Tuning a nanobody against a Sulfurimonas plasmid stabilization protein

The surface our nanobody covers is one face of a helix, where greasy side chains lie among charged ones, together with the strands next to it. It belongs to a plasmid stabilization system protein from Sulfurimonas. Every structure and binding effect here is a model's prediction, and none should be taken as an experimental finding.

Here is the target: MRIVRSKKYTTSLQEIMKFISFDSKNRALGFRNQLDKQISNIVNMPYKCRKSIYFDDEDIRDLIYKGYTIVYKVDEEKSTITIAGIKKYKAEL

And here is the starting nanobody: QVQLVESGGGLVQAGGSLRLSCAASGRTSGIIVAGWFRQAPGKERESVAAILLSLDIIHYADSVKGRFTISRDNSKNTVYLQMNSLKPEDTAVYYCAALTADDDSDDDDEYYWGQGTQVTVSS

Folding the sequences together gives this model.
């Protein structure tokens, strides 16, 4: 499976990095590097992360990282995982 | 271009409170991060608090957590810093800062700064 990052995700990541850089550029780079590792590991177990609380779809999952929610969709027919966006973490209710 | 104007500084006794305001004008729709820095005499400028406006995510320096609160009023293009339980160590010039979105320029060039407001906490 291959990972595709949406423009919505990339734009939100840039904003989050600028926010972290307000305090420390080193922490911003560390945040991105660690997040990229978490995302790359999704292909190992695509359904390990919880079902998204934002969508009623078993193929849409939420990766939780450092107070953020990364929403992604698994497309088994195309062997593709699309990283759809980033949101503020919200506990499942 | 964005202009930032701070207000609310002054002299206060230890244990007291002050509320700083930062009013933004100009092309404010592009602001993505707003916050506060401070600089005490003989020290480097340090971040105090910041807010990522799109996600409403807030960060505080460890030295002010639980005492200071950053907030905003979008209708007034204004960011506030409520400073409670003030200590002499909080004495500094406080600066409002803002970052704007820019796809093609250096991030360091995107910072806008206010003129600063003096906060003095007497023992």
């Amino acid at each position: 499976m291959r990972i595709v990052r949406s423009k919505k995700y990339t734009t939100s990541l840039q904003e989050i990095m600028k926010f972290i850089s307000f305090d420390s550029k080193n922490r911003a780079l560390g945040f991105r590097n660690q997040l990229d590792k978490q995302i790359s590991n999704i292909v190992n177990m695509p359904y390990k992360c919880r079902k998204s609380i934002y969508f009623d779809d078993e193929d849409i999952r939420d990766l939780i990282y450092k107070g953020y929610t990364i929403v992604y969709k698994v497309d088994e027919e195309k062997s593709t995982i699309t990283i759809a966006g980033i949101k503020k973490y919200k506990a499942e209710l | 271009q964005v202009q930032l104007v701070e207000s609310g500084g002054g002299l206060v006794q230890a244990g007291g409170s002050l509320r700083l305001s930062c009013a933004a004008s100009g092309r404010t729709s592009g602001i993505i991060v707003a916050g506060w820095f401070r600089q005490a005499p003989g020290k480097e400028r340090e971040s105090v608090a910041a807010i990522l406006l799109s996600l409403d995510i807030i960060h505080y320096a460890d030295s002010v957590k639980g005492r200071f609160t950053i907030s905003r009023d979008n209708s007034k293009n204004t960011v506030y810093l409520q400073m409670n339980s003030l200590k002499p160590e909080d004495t500094a010039v406080y600066y409002c800062a803002a970052l704007t979105a820019d796809d093609d320029s250096d991030d360091d060039d995107e910072y806008y700064w206010g003129q600063g407001t003096q906060v003095t906490v007497s023992s």

We number straight along each chain, with no antibody numbering scheme. On the target, the helix presents Glu15, Ile16, Lys18, Phe19, Phe22 and Asp23, and the strands supply Tyr68, Ile86, Lys87 and Lys88. The nanobody lays CDR2 across Ile16 and Phe19 and out to the strands, while residues from all three CDRs and the framework gather around Phe22. This design is our first lead, and each mutant is built on whichever design leads at the time.

Mutant 1. Relative to the current lead, D107N does not appreciably alter the predicted association with the target. The change removes a negative charge from an acidic stretch of the binder's CDR3. Neither Asp107 nor its neutral amide replacement makes lasting contact with the target, so there is presumably little at stake. We keep the starting design.

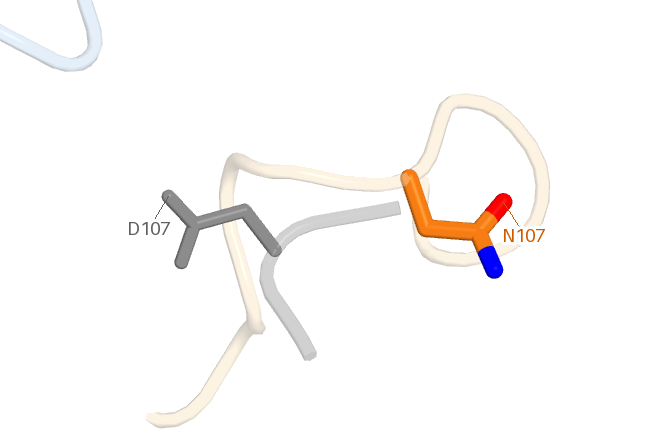
D107N, with the old binder laid onto the new pose, the old side chain gray and the new one orange; target residues, blue in these close-ups, are too distant to appear. Dashes in these pictures mark polar contacts in a single prediction; the description keeps to bonds found in a majority of the models.

Mutant 2. What S29D/L55F/D56G does, basically, is leave predicted binding as it was. Position 29, in CDR1, stays off the target. In CDR2, Leu55 rests on the target's Ile16, and the larger Phe55 also reaches Ser12, Ile86, Lys87 and Lys88. Next door, the backbone hydrogen bond from Asp56 to the target's Lys88 fades to a glancing touch with glycine. Gain and loss may cancel, though we cannot separate them. The lead stands.

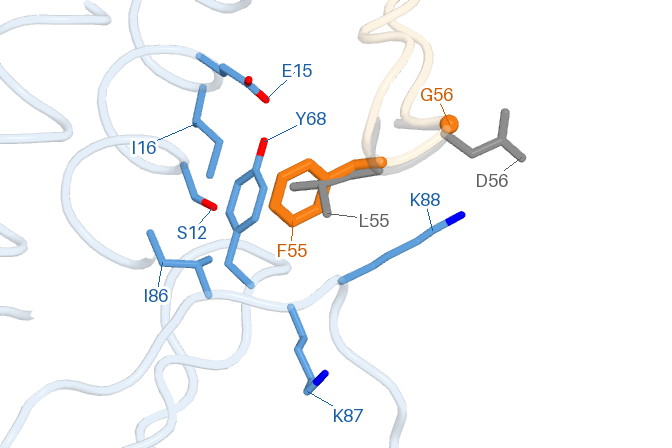
L55F and D56G, with target residues including Ser12, Ile16, Ile86, Lys87 and Lys88.

Mutant 3. With E110D included, the binder is expected to track the current lead closely. In CDR3, Glu110 only grazes the target's Lys18, whereas the shorter Asp110 forms a salt bridge with it. Elsewhere, the binder's Leu99 picks up Phe22, and Asp56 loses its backbone bond to Lys88. An exposed salt bridge competes with water, which may be why it buys so little. We leave the change behind.

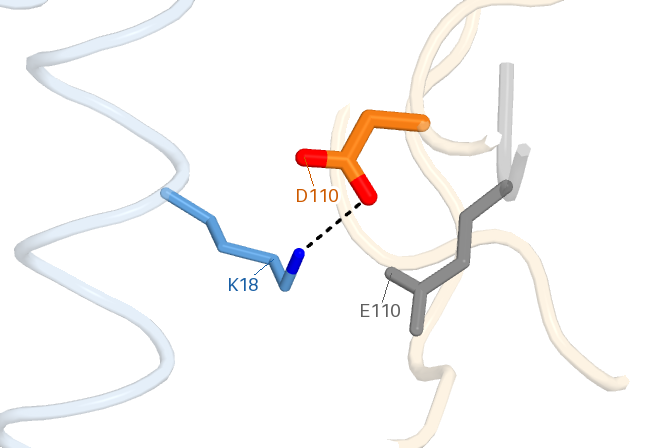
E110D beside the target's Lys18.

Mutant 4. Versus the current lead, G35P/L52I/D107S is predicted to bind far worse. The model cannot place it reliably, so we have only the old contacts to go on. Gly35, in CDR1, skims the target's Phe22; Leu52, in CDR2, lies against Glu15, Ile16 and Phe19; Asp107 is off the interface. Proline could distort the backbone, and isoleucine's earlier branch could spoil a close fit, but neither is tested alone here. All three are dropped.

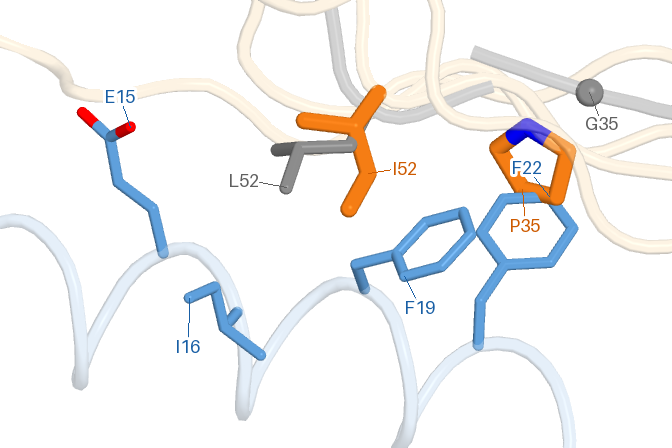
L52I and G35P laid onto the earlier design's pose, with the target's Glu15, Ile16, Phe19 and Phe22.

Mutant 5. Engineered into the current lead, S54H/H59I/T100L sharply loosens predicted binding. Again, no trustworthy complex emerges. In the lead's CDR2, Ser54 hydrogen-bonds to the target's Glu15 and His59 sits against Phe19 and Asp23, while Thr100 in CDR3 just brushes Lys18. Histidine may be too bulky for the serine's place, and isoleucine offers an aspartate no polar partner. The blame remains shared, and the lead is unchanged.

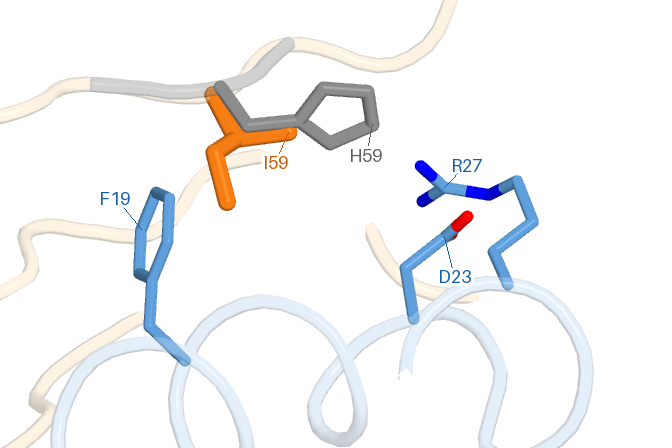
H59I laid onto the earlier design's pose, with the target's Phe19, Asp23 and Arg27.

Mutant 6. The L55M variant is a better predicted binder of the target than the current lead. Methionine keeps leucine's contact with the target's Ile16 and extends to Lys87 on the strand. A flexible, unbranched side chain plausibly settles well between the isoleucine and the lysine's hydrocarbon stem. Phenylalanine reached Lys87 too, in mixed company and without a net gain, so reach alone may not be enough. L55M becomes the lead.

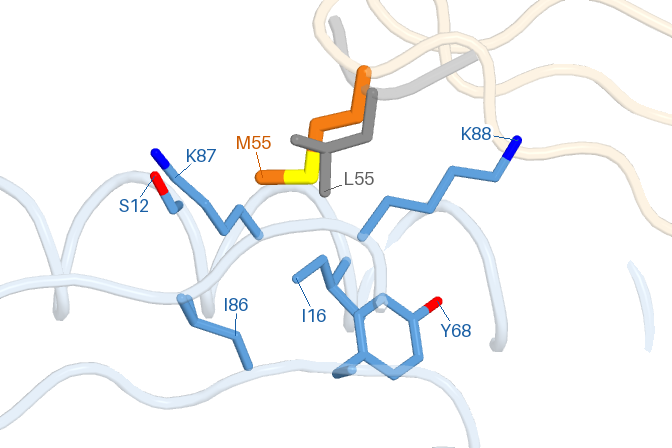
L55M among target residues including Ile16, Tyr68, Ile86 and Lys87.

Mutant 7. Relative to the current lead, V33I leaves the modelled association about where it is. Val33, in CDR1, nestles against the target's Phe19 and Phe22, and isoleucine holds both while adding Lys18. The binder's Asp109 also gains a salt bridge to Lys18, but its Ile32 lets go of Glu15 and Lys18. The extra carbon seems merely to redistribute contacts, so we stay with valine.

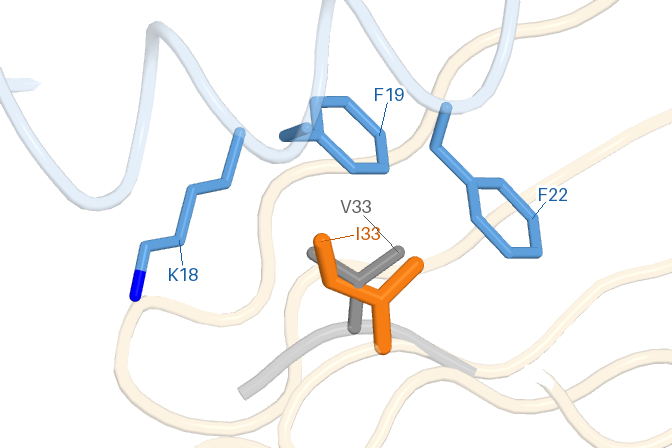
V33I with the target's Lys18, Phe19 and Phe22.

Mutant 8. What A34P/G35Y/H59R does is reduce predicted binding. In CDR1, position 34 loses its faint touch on the target's Phe22, while Tyr35 now leans on that ring. Arg59 makes a salt bridge to the target's Asp23, but gives up histidine's contact with Phe19 and brings positive charge close to Arg27. The binder's Ile32 also loses Glu15 and Lys18, and Val33 loses Phe22, despite new contacts from Met55 to Ile86 and Asp109 to Lys18. A disturbed CDR1 and charge repulsion are both plausible costs. None of this is kept.

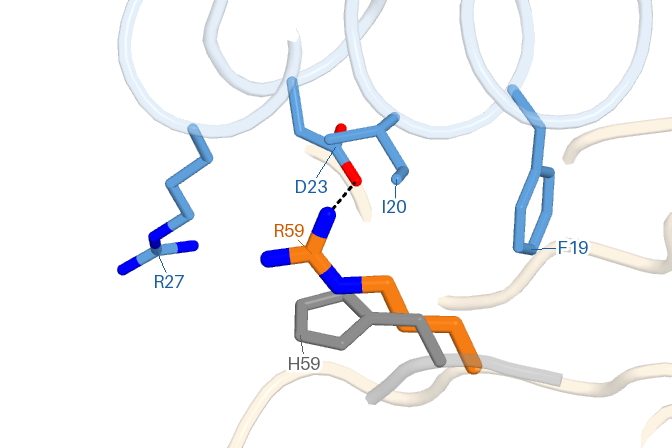
H59R with the target's Phe19, Ile20, Asp23 and Arg27.

Mutant 9. With G35H in place, the binder is expected to fall far short of the current lead. The model finds no dependable arrangement for it. Gly35 sits just within reach of the target's Phe22, and having no side chain may leave room for that ring. Proline and tyrosine here also appeared in losing mutants, although the tyrosine mutant still docked, so bulk is probably not the whole story. Glycine stays.

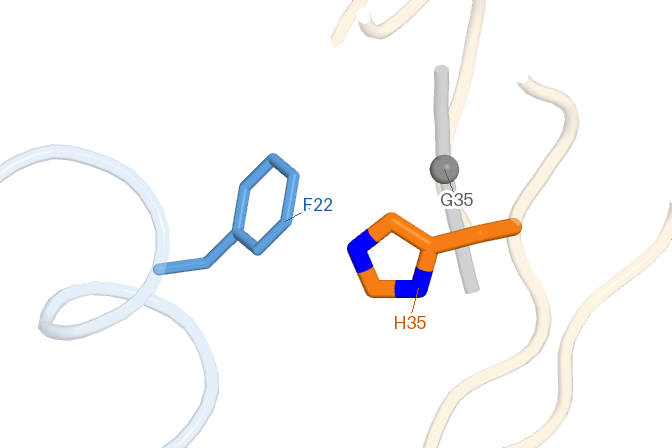
G35H next to the target's Phe22.

Mutant 10. Versus the current lead, L52K is predicted to bind much more weakly. We get no credible complex to inspect. Leu52 covers the target's Ile16 and Phe19 as well as Glu15, and although lysine might seem a partner for that glutamate, it would probably have to bury its charge against the greasy pair. Taken with the isoleucine in mutant 4, this suggests that both hydrophobicity and shape could matter. We keep leucine.

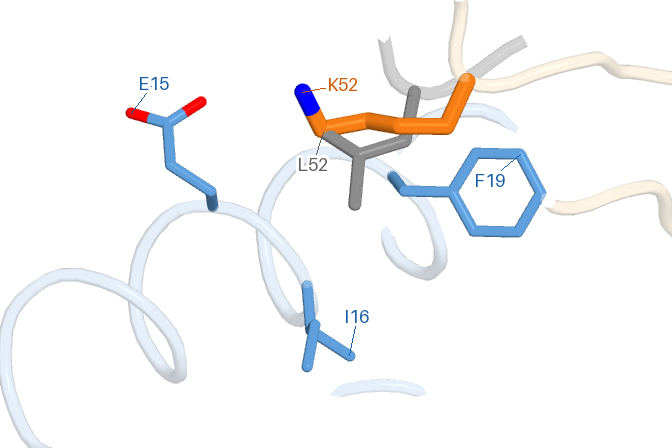
L52K with the target's Glu15, Ile16 and Phe19.

Mutant 11. Engineered into the current lead, D56S preserves predicted binding. In this lead, Asp56 only flanks the target's Lys88, and serine makes no lasting contact at all. The bond seen here earlier came from the backbone, so the acidic side chain likely contributes little. The lead stands.

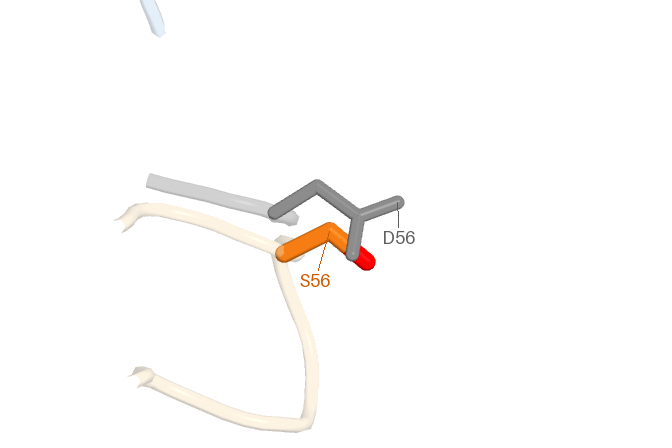
D56S, with no target residue near enough to be drawn.

Mutant 12. The I57V variant is computed to be a better binder than the current lead. Both side chains, in CDR2, touch the target's Phe19, Tyr68 and Lys88, where helix meets strands. What is new is a hydrogen bond from the binder's His59 to the target's Asp23. Perhaps trimming a carbon lets the loop seat more comfortably while keeping its hydrophobic contacts. I57V joins L55M in the lead.

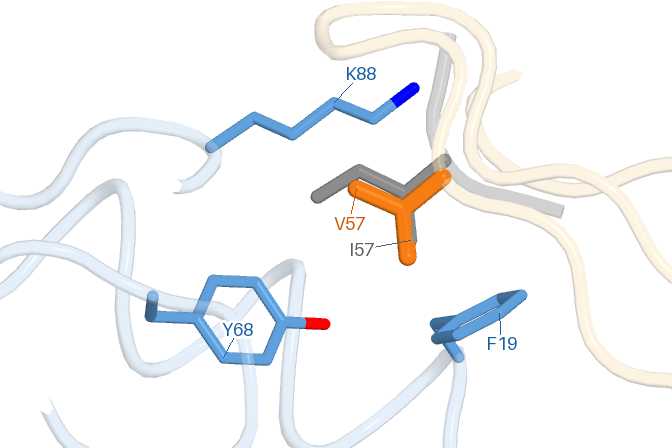
I57V with the target's Phe19, Tyr68 and Lys88.

Mutant 13. Relative to the current lead, D104E makes no real difference to the predicted association. Asp104, in CDR3, is at the fringe of the target's Lys18, and the longer glutamate finds no stable partner. With the charge conserved and only a marginal contact lost, little seems to change. We do not adopt it.

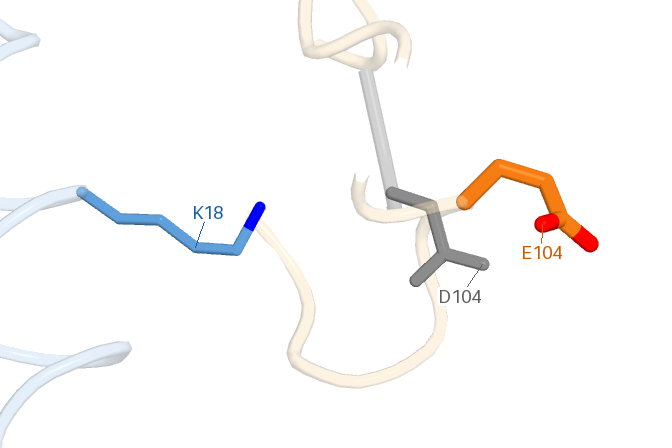
D104E and the target's Lys18.

Mutant 14. The effect of A34I/A97M/T100G is to lower predicted binding. In CDR3, Met97 contacts the target's Phe22 as alanine did, while positions 34 and 100 lose their light touches on Phe22 and Lys18, respectively. The binder's Asp109 gains a salt bridge to Lys18, but Ile32 loses that lysine, Ala50 loses Phe22, and the framework's Ser47 loses its hydrogen bond to Asp23. Added bulk may push the binder off the helix, though no single change is isolated. We discard all three.

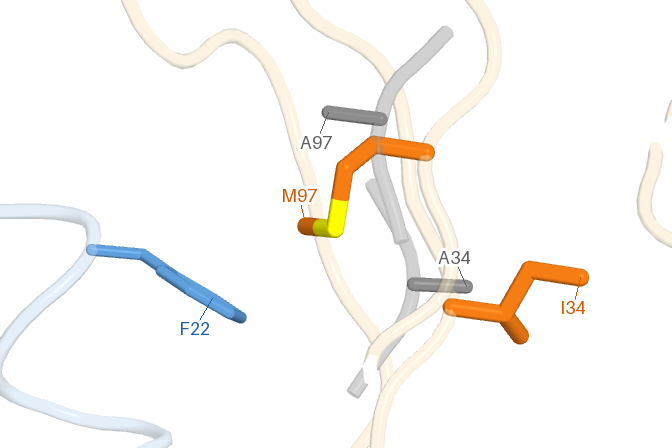
A97M and A34I around the target's Phe22.

Mutant 15. Carrying D56G/D106P/Y111L, the binder is expected to outbind the current lead. Gly56 retains the backbone hydrogen bond that Asp56 makes to the target's Lys88 in this lead. In CDR3, Leu111 takes over tyrosine's contact with Phe22, and Pro106 gives up aspartate's packing and backbone bond with the target's Lys25. The binder's Ala50 also loses Phe19, and Asp103 its backbone bond to Lys18. These contacts do not explain the gain. Leucine might fit better, or proline might stiffen the loop, but we cannot assign credit. All three enter the lead.

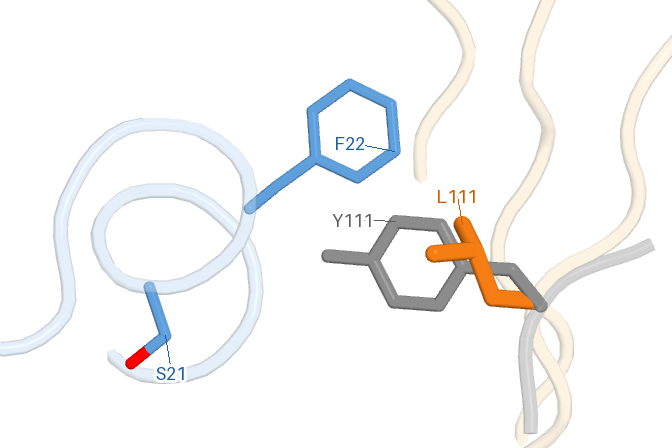
Y111L with the target's Ser21 and Phe22.

Mutant 16. Versus the current lead, S54Y is predicted to bind far worse. The model can no longer settle on a complex. Ser54 offers the target's Glu15 a hydroxyl close to the backbone, whereas tyrosine holds its hydroxyl beyond a bulky ring. Histidine here also belonged to a much weaker mutant, so this site probably needs a small hydrogen-bond donor. Serine stays.

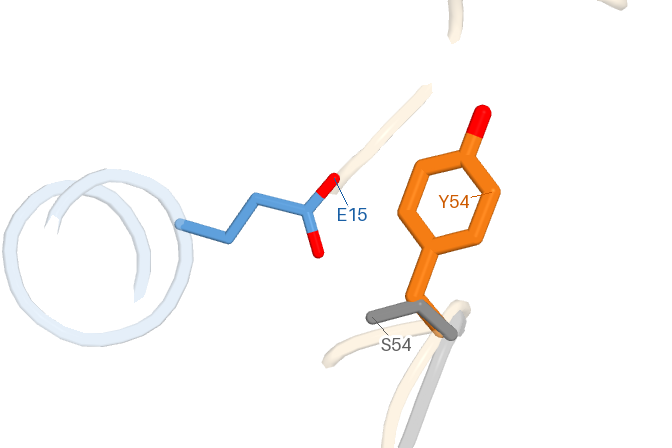
S54Y laid onto the earlier design's pose, beside the target's Glu15.

Mutant 17. Engineered into the current lead, D108K leaves predicted binding essentially intact. Asp108, in CDR3, formed a salt bridge with the target's Lys25 in the starting design, but in this lead it has no lasting contact, and neither does lysine. That likely explains why even a charge reversal is tolerated. The lead holds.

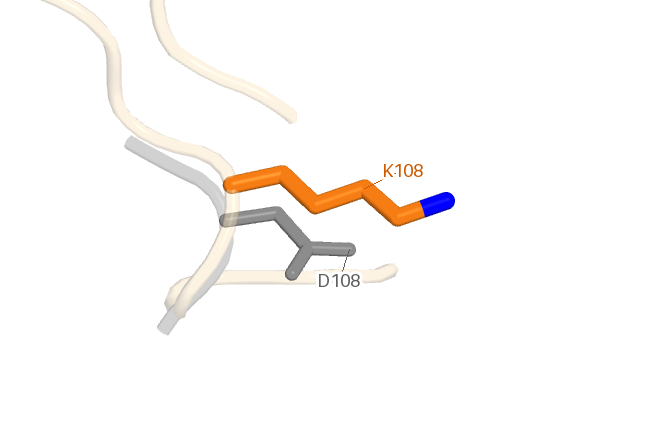
D108K, with no target residue close enough to show.

Our best design, then, is mutant 15, carrying L55M/D56G/I57V/D106P/Y111L. It is predicted to bind far better than the start, and its modelled interface is a confident one.

Here is its sequence: QVQLVESGGGLVQAGGSLRLSCAASGRTSGIIVAGWFRQAPGKERESVAAILLSMGVIHYADSVKGRFTISRDNSKNTVYLQMNSLKPEDTAVYYCAALTADDDSPDDDELYWGQGTQVTVSS

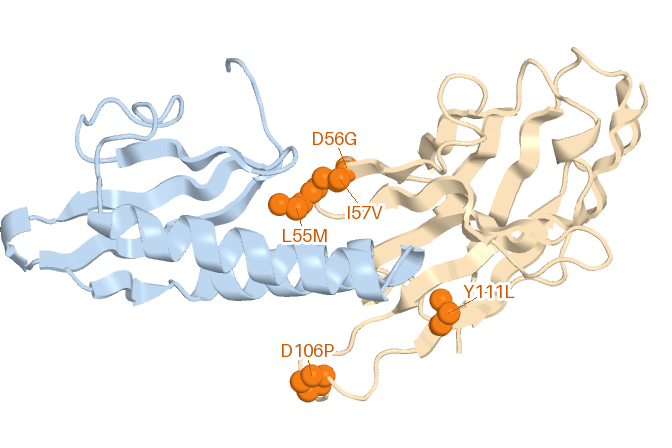
The whole final complex, with the target pale blue, the binder pale orange and the side chains that differ from the start as orange spheres.

So what does this target want? The predictions favor close hydrophobic cover of its Ile16, Phe19 and Phe22. In the binder's CDR2, that means leucine at 52, flexible methionine at 55 reaching toward the strands, and compact valine at 57. Around Phe22, they favor the binder's Val33, Phe37, Ala50, Ala97, Leu99 and Leu111, with glycine kept at 35. Polar partners complete the fit: the binder's Ser54 for Glu15, Ser47 and His59 for Asp23, and the backbone at 56 for Lys88.

The predictions argue against a charge at binder position 52 and rings at 35 or 54 and, less certainly because those changes came in groups, against replacing His59 or enlarging Ala34 and Ala97. Adjusting the acidic stretch of CDR3 one residue at a time makes little difference, and a new salt bridge is no guarantee of progress. The computed gains we can trace to single changes come from small adjustments of hydrophobic shape in CDR2.